The starting design was an antibody Fv modelled against a DUF1918 domain-containing protein from Micrococcaceae. Its heavy chain (HC) and light chain (LC) sat across the target's strands and the neighbouring loop and helix. All structures here came from modelling, and the effects on binding were predicted from those interfaces rather than measured.

Target sequence: MNTTELPPATRKGSAVRSTADLSCGDHIEAVYGGAVAHRGQVIRIAPGRELFWITDCPGGTRRLLDLTEFDITHL

Starting design: VH: EVKLVESGGGLVQPGGSLRLSCATSGFTFSSYSMAWVRQPPGKALEWLAFIDDEASGNTTDYSASVKGRFTISRDNSQSILYLQMNTLRAEDSATYYCARLDDELIALDYWGQGTLVTVSA VL: QVLMTQTPLSLPVSLGDQASISCRSSQSLLSSRGISYLEWYLQKPGQSPKLLIYKLSNRFSGVPDRFSGSGSGTDFTLKISRVEAEDLGVYYCFQLVQFPLTFGGGTKLEIK

In silico complex, binder last:
Amino acid sequence: MNTTELPPATRKGSAVRSTADLSCGDHIEAVYGGAVAHRGQVIRIAPGRELFWITDCPGGTRRLLDLTEFDITHL
Amino acid sequence: EVKLVESGGGLVQPGGSLRLSCATSGFTFSSYSMAWVRQPPGKALEWLAFIDDEASGNTTDYSASVKGRFTISRDNSQSILYLQMNTLRAEDSATYYCARLDDELIALDYWGQGTLVTVSA
Amino acid sequence: QVLMTQTPLSLPVSLGDQASISCRSSQSLLSSRGISYLEWYLQKPGQSPKLLIYKLSNRFSGVPDRFSGSGSGTDFTLKISRVEAEDLGVYYCFQLVQFPLTFGGGTKLEIK
């Protein structure tokens, strides 16, 4: 079966090195100092390569993340 | 020139409703997130509500003080931001400002002049 | 939520003095690159707030170079090197990193 859409699982675990690696709706995990600091869904991507917004899990609050501060991967 | 102009403030009784408008010009309105901020007389600024740009789905967020009573919305074709205020209380008396979020600055870079809301019996 | 605490509440000065205004956040605003997403606004008497400083230390368009922002983590300072009459008003710090968005309580810069 041929499809033009890739399954979400093909991105699971991939590193996010810039905002070009992100789309709104993506689920991500941010690790700081070897521990998971944040998990959430991307809701907004700022201009440039480093800043984006998530709806943080748990609680559902909006949070600004800086790619240079965390090791970020797709979930 | 970026301009934001609030209107719709006035005197209202407790439990009443008002709809504020923020007419905008000088920028592509649908590309910017917007916020409402209020200031009671002689008091500090308080953020109330936020609405994302069109590409981000016009999603919204609210301070706990107004959630469930106030609704932020936007008409991207007319470049107007709105705040529907229901179940007004005396503590909602304030000057209400609209402001634009600039994603490159990560700041509220332009503000309107404000519109006064007075809630009193 | 991130609490923003400003001191002093009132700062009387003479024209030409240096002024310093403090803001402390309840959570760190620091990125690993040393950038803090902390803003300063000035509200002159009878006017709406205007952006002065964004991303800790960057002056917005038209803001004189006598204004400087500094700080790290949770402790931030706005300095005015030589106060002029047009600098009088209420200064607010603000964070936009985590909702709910929060202002400091304000610092009124006024003449002695």

Numbering runs sequentially along each chain. Binder residues carry HC or LC, and unprefixed residues belong to the target. Acidic HC residues formed salt bridges with R44 and R62, LC CDR3 made backbone hydrogen bonds with R62 and L64, and LC CDR1 reached D66 and T68. Each design was compared with the template, meaning the best design so far.

The first substitution was HC D52W in CDR2, where the aspartate had formed salt bridges with R44 and R62. Predicted binding was stronger, and this became the template. The tryptophan packed against I43, R44 and W53. Covering that partly hydrophobic patch probably outweighed losing the salt bridges and some nearby hydrogen bonds.

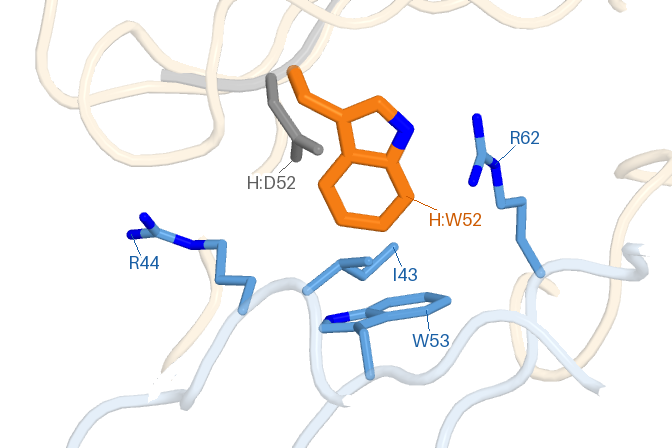
HC D52W is shown near I43, R44, W53 and R62, with the old side chain gray, the new one orange and target residues blue. The close-ups each come from a single predicted structure, whose polar contacts are dashed; the discussion ignores those that don't recur across predictions.

LC S31G removed a CDR1 side chain that rested against E69. The predicted effect was positive, and the glycine was kept. It only grazed E69, while LC Y37 gained packing against D66, so the loop may have settled more comfortably.

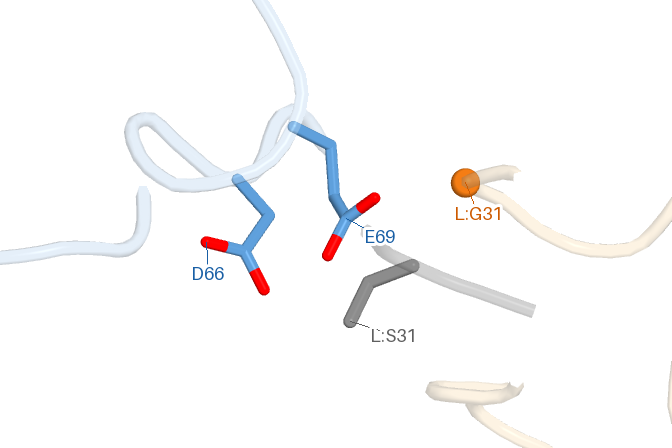
LC S31G is shown with D66 and E69.

LC F99Q replaced a CDR3 phenylalanine that packed against W53 and R62 and shared a backbone hydrogen bond with R62. This design was predicted to bind much more weakly. Glutamine preserved the R62 contacts but lost W53, suggesting that a flexible polar side chain was a poor stand-in for the ring.

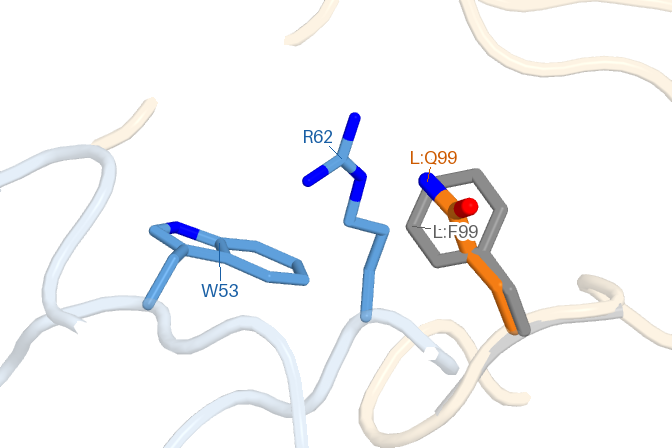
LC F99Q is shown with W53 and R62.

The next design combined HC D53Y, HC D103R and LC R33H. Both aspartates had formed salt bridges with R44, HC D103 also lay against A46 and P47, and LC R33 brushed T68. Together the substitutions were expected to reduce affinity sharply. The model could not place the binder reliably. Removing both acids and adding a positive charge near R44 was a plausible cause.

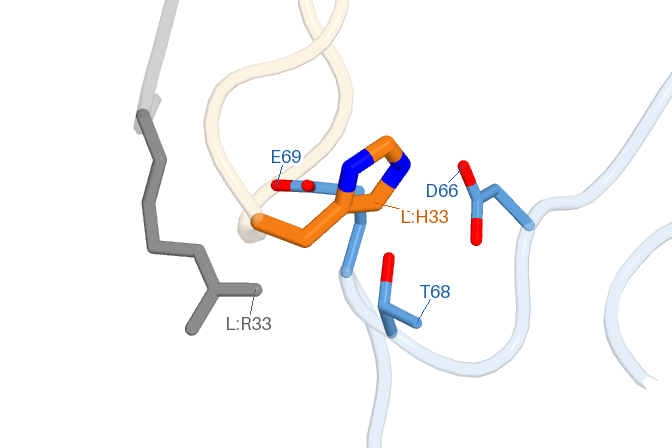
LC R33H, overlaid on the earlier pose, is shown with D66, T68 and E69.

HC D103Y changed one of those aspartates, alongside HC S56D and LC S32T. HC S56 had lightly touched I43 and R44, and LC S32 had grazed E69. Predicted binding was weaker. HC D56 formed a salt bridge with R62 and LC T32 hydrogen-bonded to E69, but HC Y103 kept only its packing on R44. The lost salt bridge and loop contacts may have outweighed those gains.

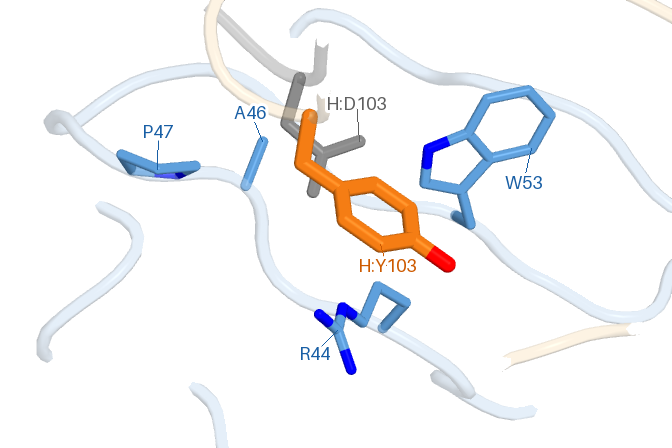
HC D103Y is shown with R44, A46, P47 and W53.

HC D53Y, HC S56I and LC F99W then enlarged an acidic partner of R44, the serine beside I43 and the ring against W53 and R62. The predicted effect was strongly negative. No dependable pose emerged, so crowding and lost charge pairing were both only possibilities.

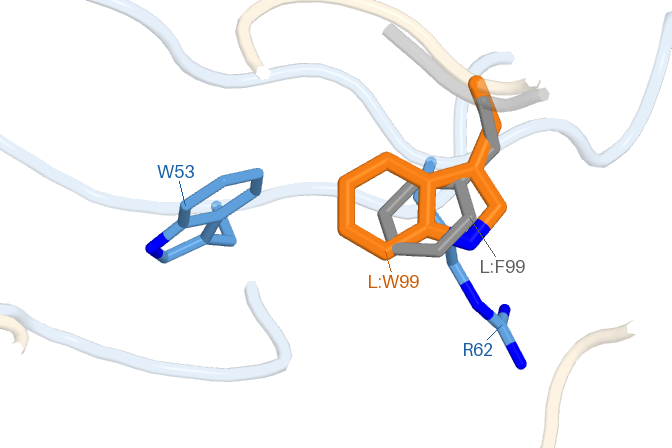
LC F99W is shown with W53 and R62.

LC L30R, LC Y37F and LC L96M came together. LC L30 had no steady contact, LC L96 packed on W53, and LC Y37 lay against L51, L64 and D66, hydrogen-bonding to the last. Predicted binding was essentially unchanged, and the template stayed. The arginine formed a salt bridge with E69, the phenylalanine lost D66, and the methionine only skimmed W53 and L64. Gains and losses may have cancelled.

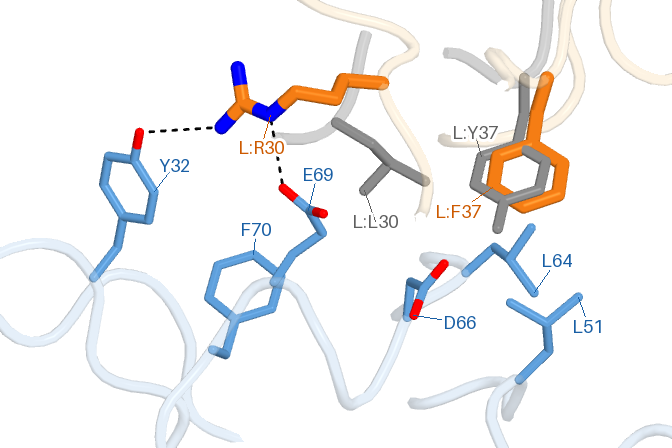
LC Y37F and LC L30R are shown with L51, L64, D66 and E69.

LC S32G alone removed the serine side chain that grazed E69. It made little difference to predicted affinity and was not adopted, although the glycine made backbone hydrogen bonds with D66 and E69.

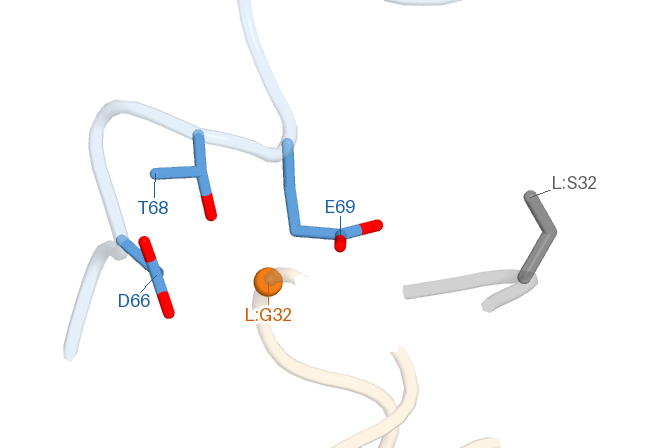
LC S32G is shown with D66, T68 and E69, with the old binder overlaid on the new pose.

LC V97L, LC Q98R and LC F99S rewrote the CDR3 stretch that hydrogen-bonded with L64, R63 and R62, respectively. Predicted binding was far weaker, and the binder's placement was uncertain. Losing the ring echoed LC F99Q, and an arginine facing R63 could have added repulsion.

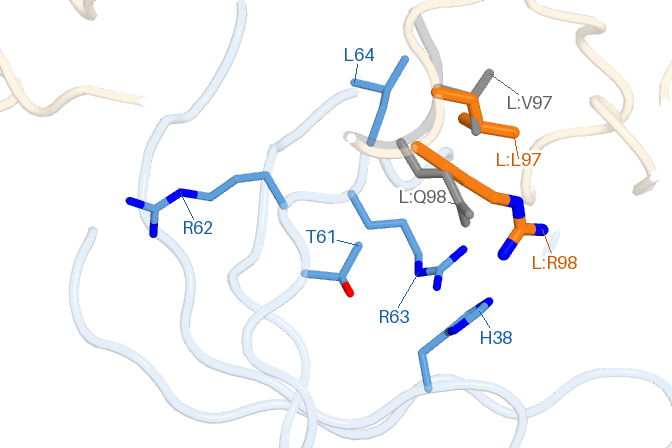
LC V97L and LC Q98R, overlaid on the earlier pose, are shown with T61, R62, R63 and L64.

LC S32G returned with HC T59R and LC V97T. HC T59 had only slight contact with R62, and LC V97 was paired with the L64 backbone. The combination was expected to enhance affinity and became the template. HC R59 packed on I43, despite lying near the like-charged R62. LC T97 kept the backbone bond and added packing on L64, LC G32 bonded through its backbone to D66, and HC D103 gained a hydrogen bond to W53. These additions may have worked together.

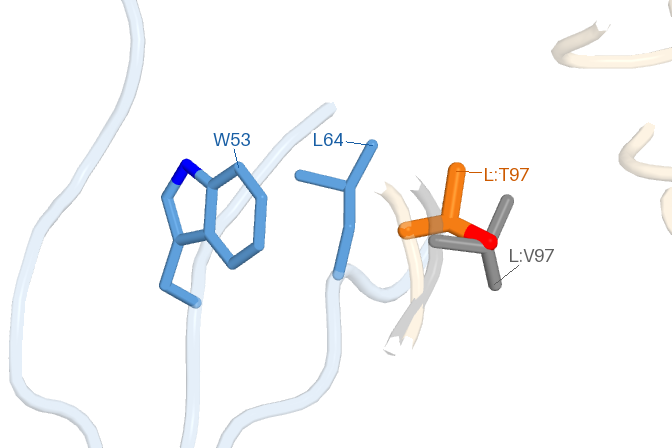
LC V97T is shown with W53 and L64.

LC G31R put a long side chain where glycine had skimmed D66 and E69. It was predicted to weaken binding. The arginine hydrogen-bonded to the L64 backbone, but the bonds from LC Y37 to D66 and HC D103 to W53 disappeared, as did LC T97's packing on L64. Accommodating it apparently disturbed other contacts.

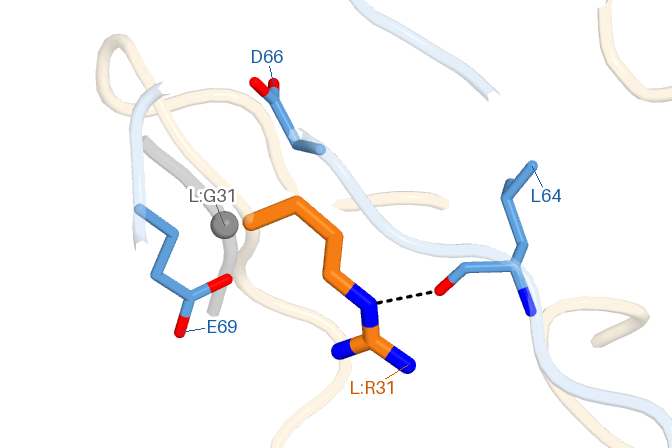
LC G31R is shown with L64, D66 and E69.

HC E104F replaced a CDR3 glutamate resting on P47. The predicted effect was neutral, and the template was retained. Phenylalanine packed on the same proline, suggesting that this contact did not depend on charge.

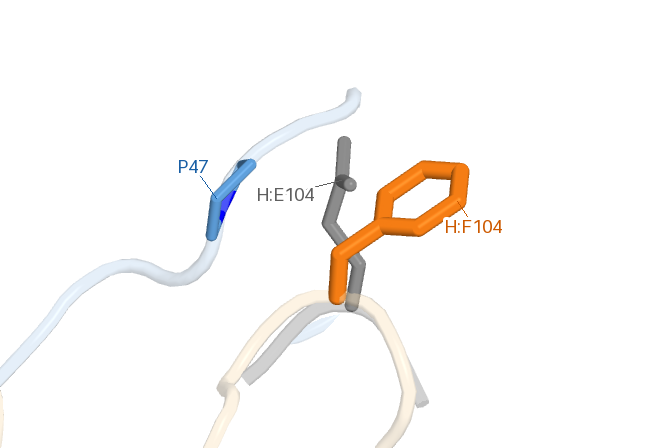
HC E104F is shown with P47.

LC G31R was tried again with HC S31D and HC S56G. Both serines had lightly touched R44, and HC S56 also brushed I43. Predicted affinity stayed about level, leaving the template in place. LC R31 again reached the L64 backbone, while HC D31 found no steady partner and HC G56 remained peripheral. New contacts elsewhere with I43, R44 and E50 may have offset the arginine's cost and some lost HC packing.

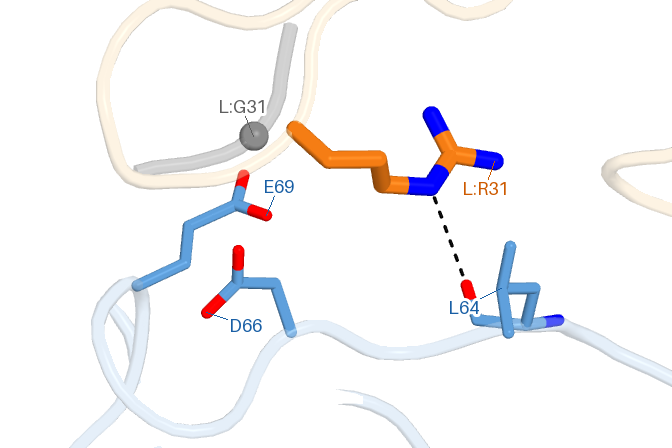
LC G31R is shown in this combination with L64, D66 and E69.

HC W52D restored the original aspartate in place of a tryptophan that now packed on I43, R44, W53 and R62. The design was predicted to bind more weakly. Aspartate recovered only the R62 salt bridge, supporting the idea that broad packing mattered more than charge here.

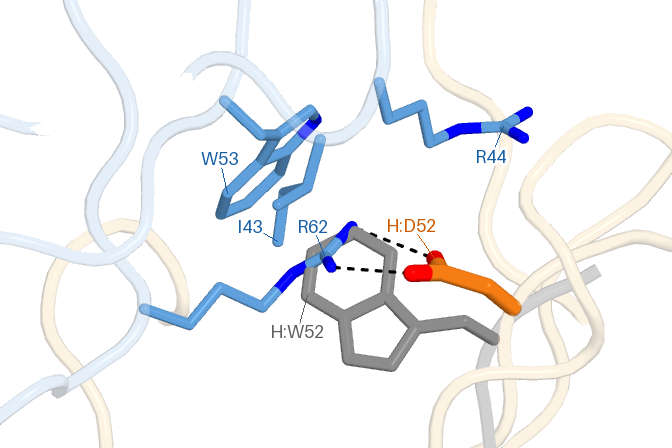
HC W52D is shown with I43, R44, W53 and R62.

LC G32S restored serine where the glycine backbone bonded to D66. The predicted effect was negative. Serine made no steady contact, and HC D103 lost its bond to W53. Since the forward substitution had been neutral earlier, glycine's value seemed to depend on the accompanying substitutions.

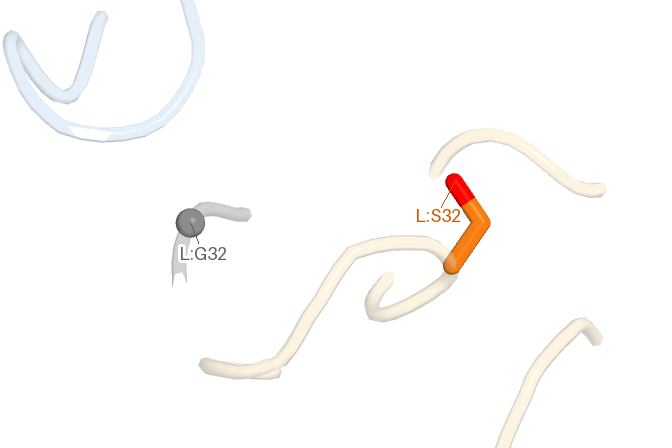
LC G32S is shown with the old binder overlaid on the new pose and no target residue close enough to draw.

HC I106L, LC G32N and LC Y37T changed an isoleucine against L51 and L64, the glycine bonded to D66, and the tyrosine touching L51 and D66. They were expected to reduce affinity. Leucine preserved its contacts, but asparagine's backbone bonded to E69 instead, and threonine packed only on L64. HC D103 also lost contacts. Giving up both bonds to D66 probably contributed.

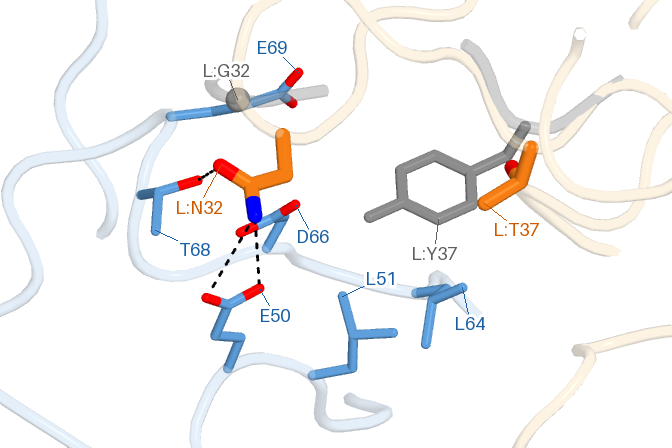
LC G32N and LC Y37T are shown with L51, L64, D66 and E69.

The best design overall carried HC D52W, HC T59R, LC S31G, LC S32G and LC V97T. It was predicted to bind much more tightly than the start, with moderate confidence in the modelled interface.

Final design: VH: EVKLVESGGGLVQPGGSLRLSCATSGFTFSSYSMAWVRQPPGKALEWLAFIWDEASGNRTDYSASVKGRFTISRDNSQSILYLQMNTLRAEDSATYYCARLDDELIALDYWGQGTLVTVSA VL: QVLMTQTPLSLPVSLGDQASISCRSSQSLLGGRGISYLEWYLQKPGQSPKLLIYKLSNRFSGVPDRFSGSGSGTDFTLKISRVEAEDLGVYYCFQLTQFPLTFGGGTKLEIK

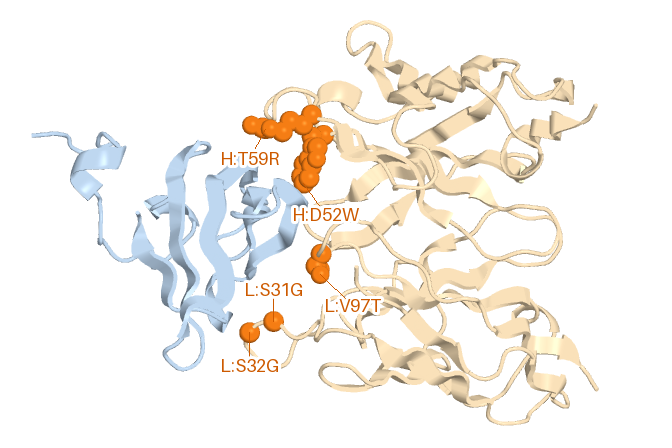
The final complex is shown with the target pale blue, the binder pale orange and the changed side chains as orange spheres.

For this target, the predictions favored a large aromatic at HC 52 covering I43, R44 and W53, with the acids at HC 53 and HC 103 retained for R44. HC D61 supplied a salt bridge to R62, and HC I106 covered L51 and L64. They also favored preserving the LC CDR3 backbone pairing with R62 and L64, along with LC Q98 against R63 and phenylalanine at LC 99, although that ring no longer packed on W53 in the final model. Near D66, the preferred arrangement was glycine at LC 31 and LC 32 with tyrosine at LC 37, while HC 104 tolerated either an acid or a ring.

The predictions argued against a polar residue at LC 99, combinations that stripped acids from around R44, and larger side chains at LC 31 or LC 32 without compensating changes. A new hydrogen bond or salt bridge was often not enough when established contacts were lost to make it.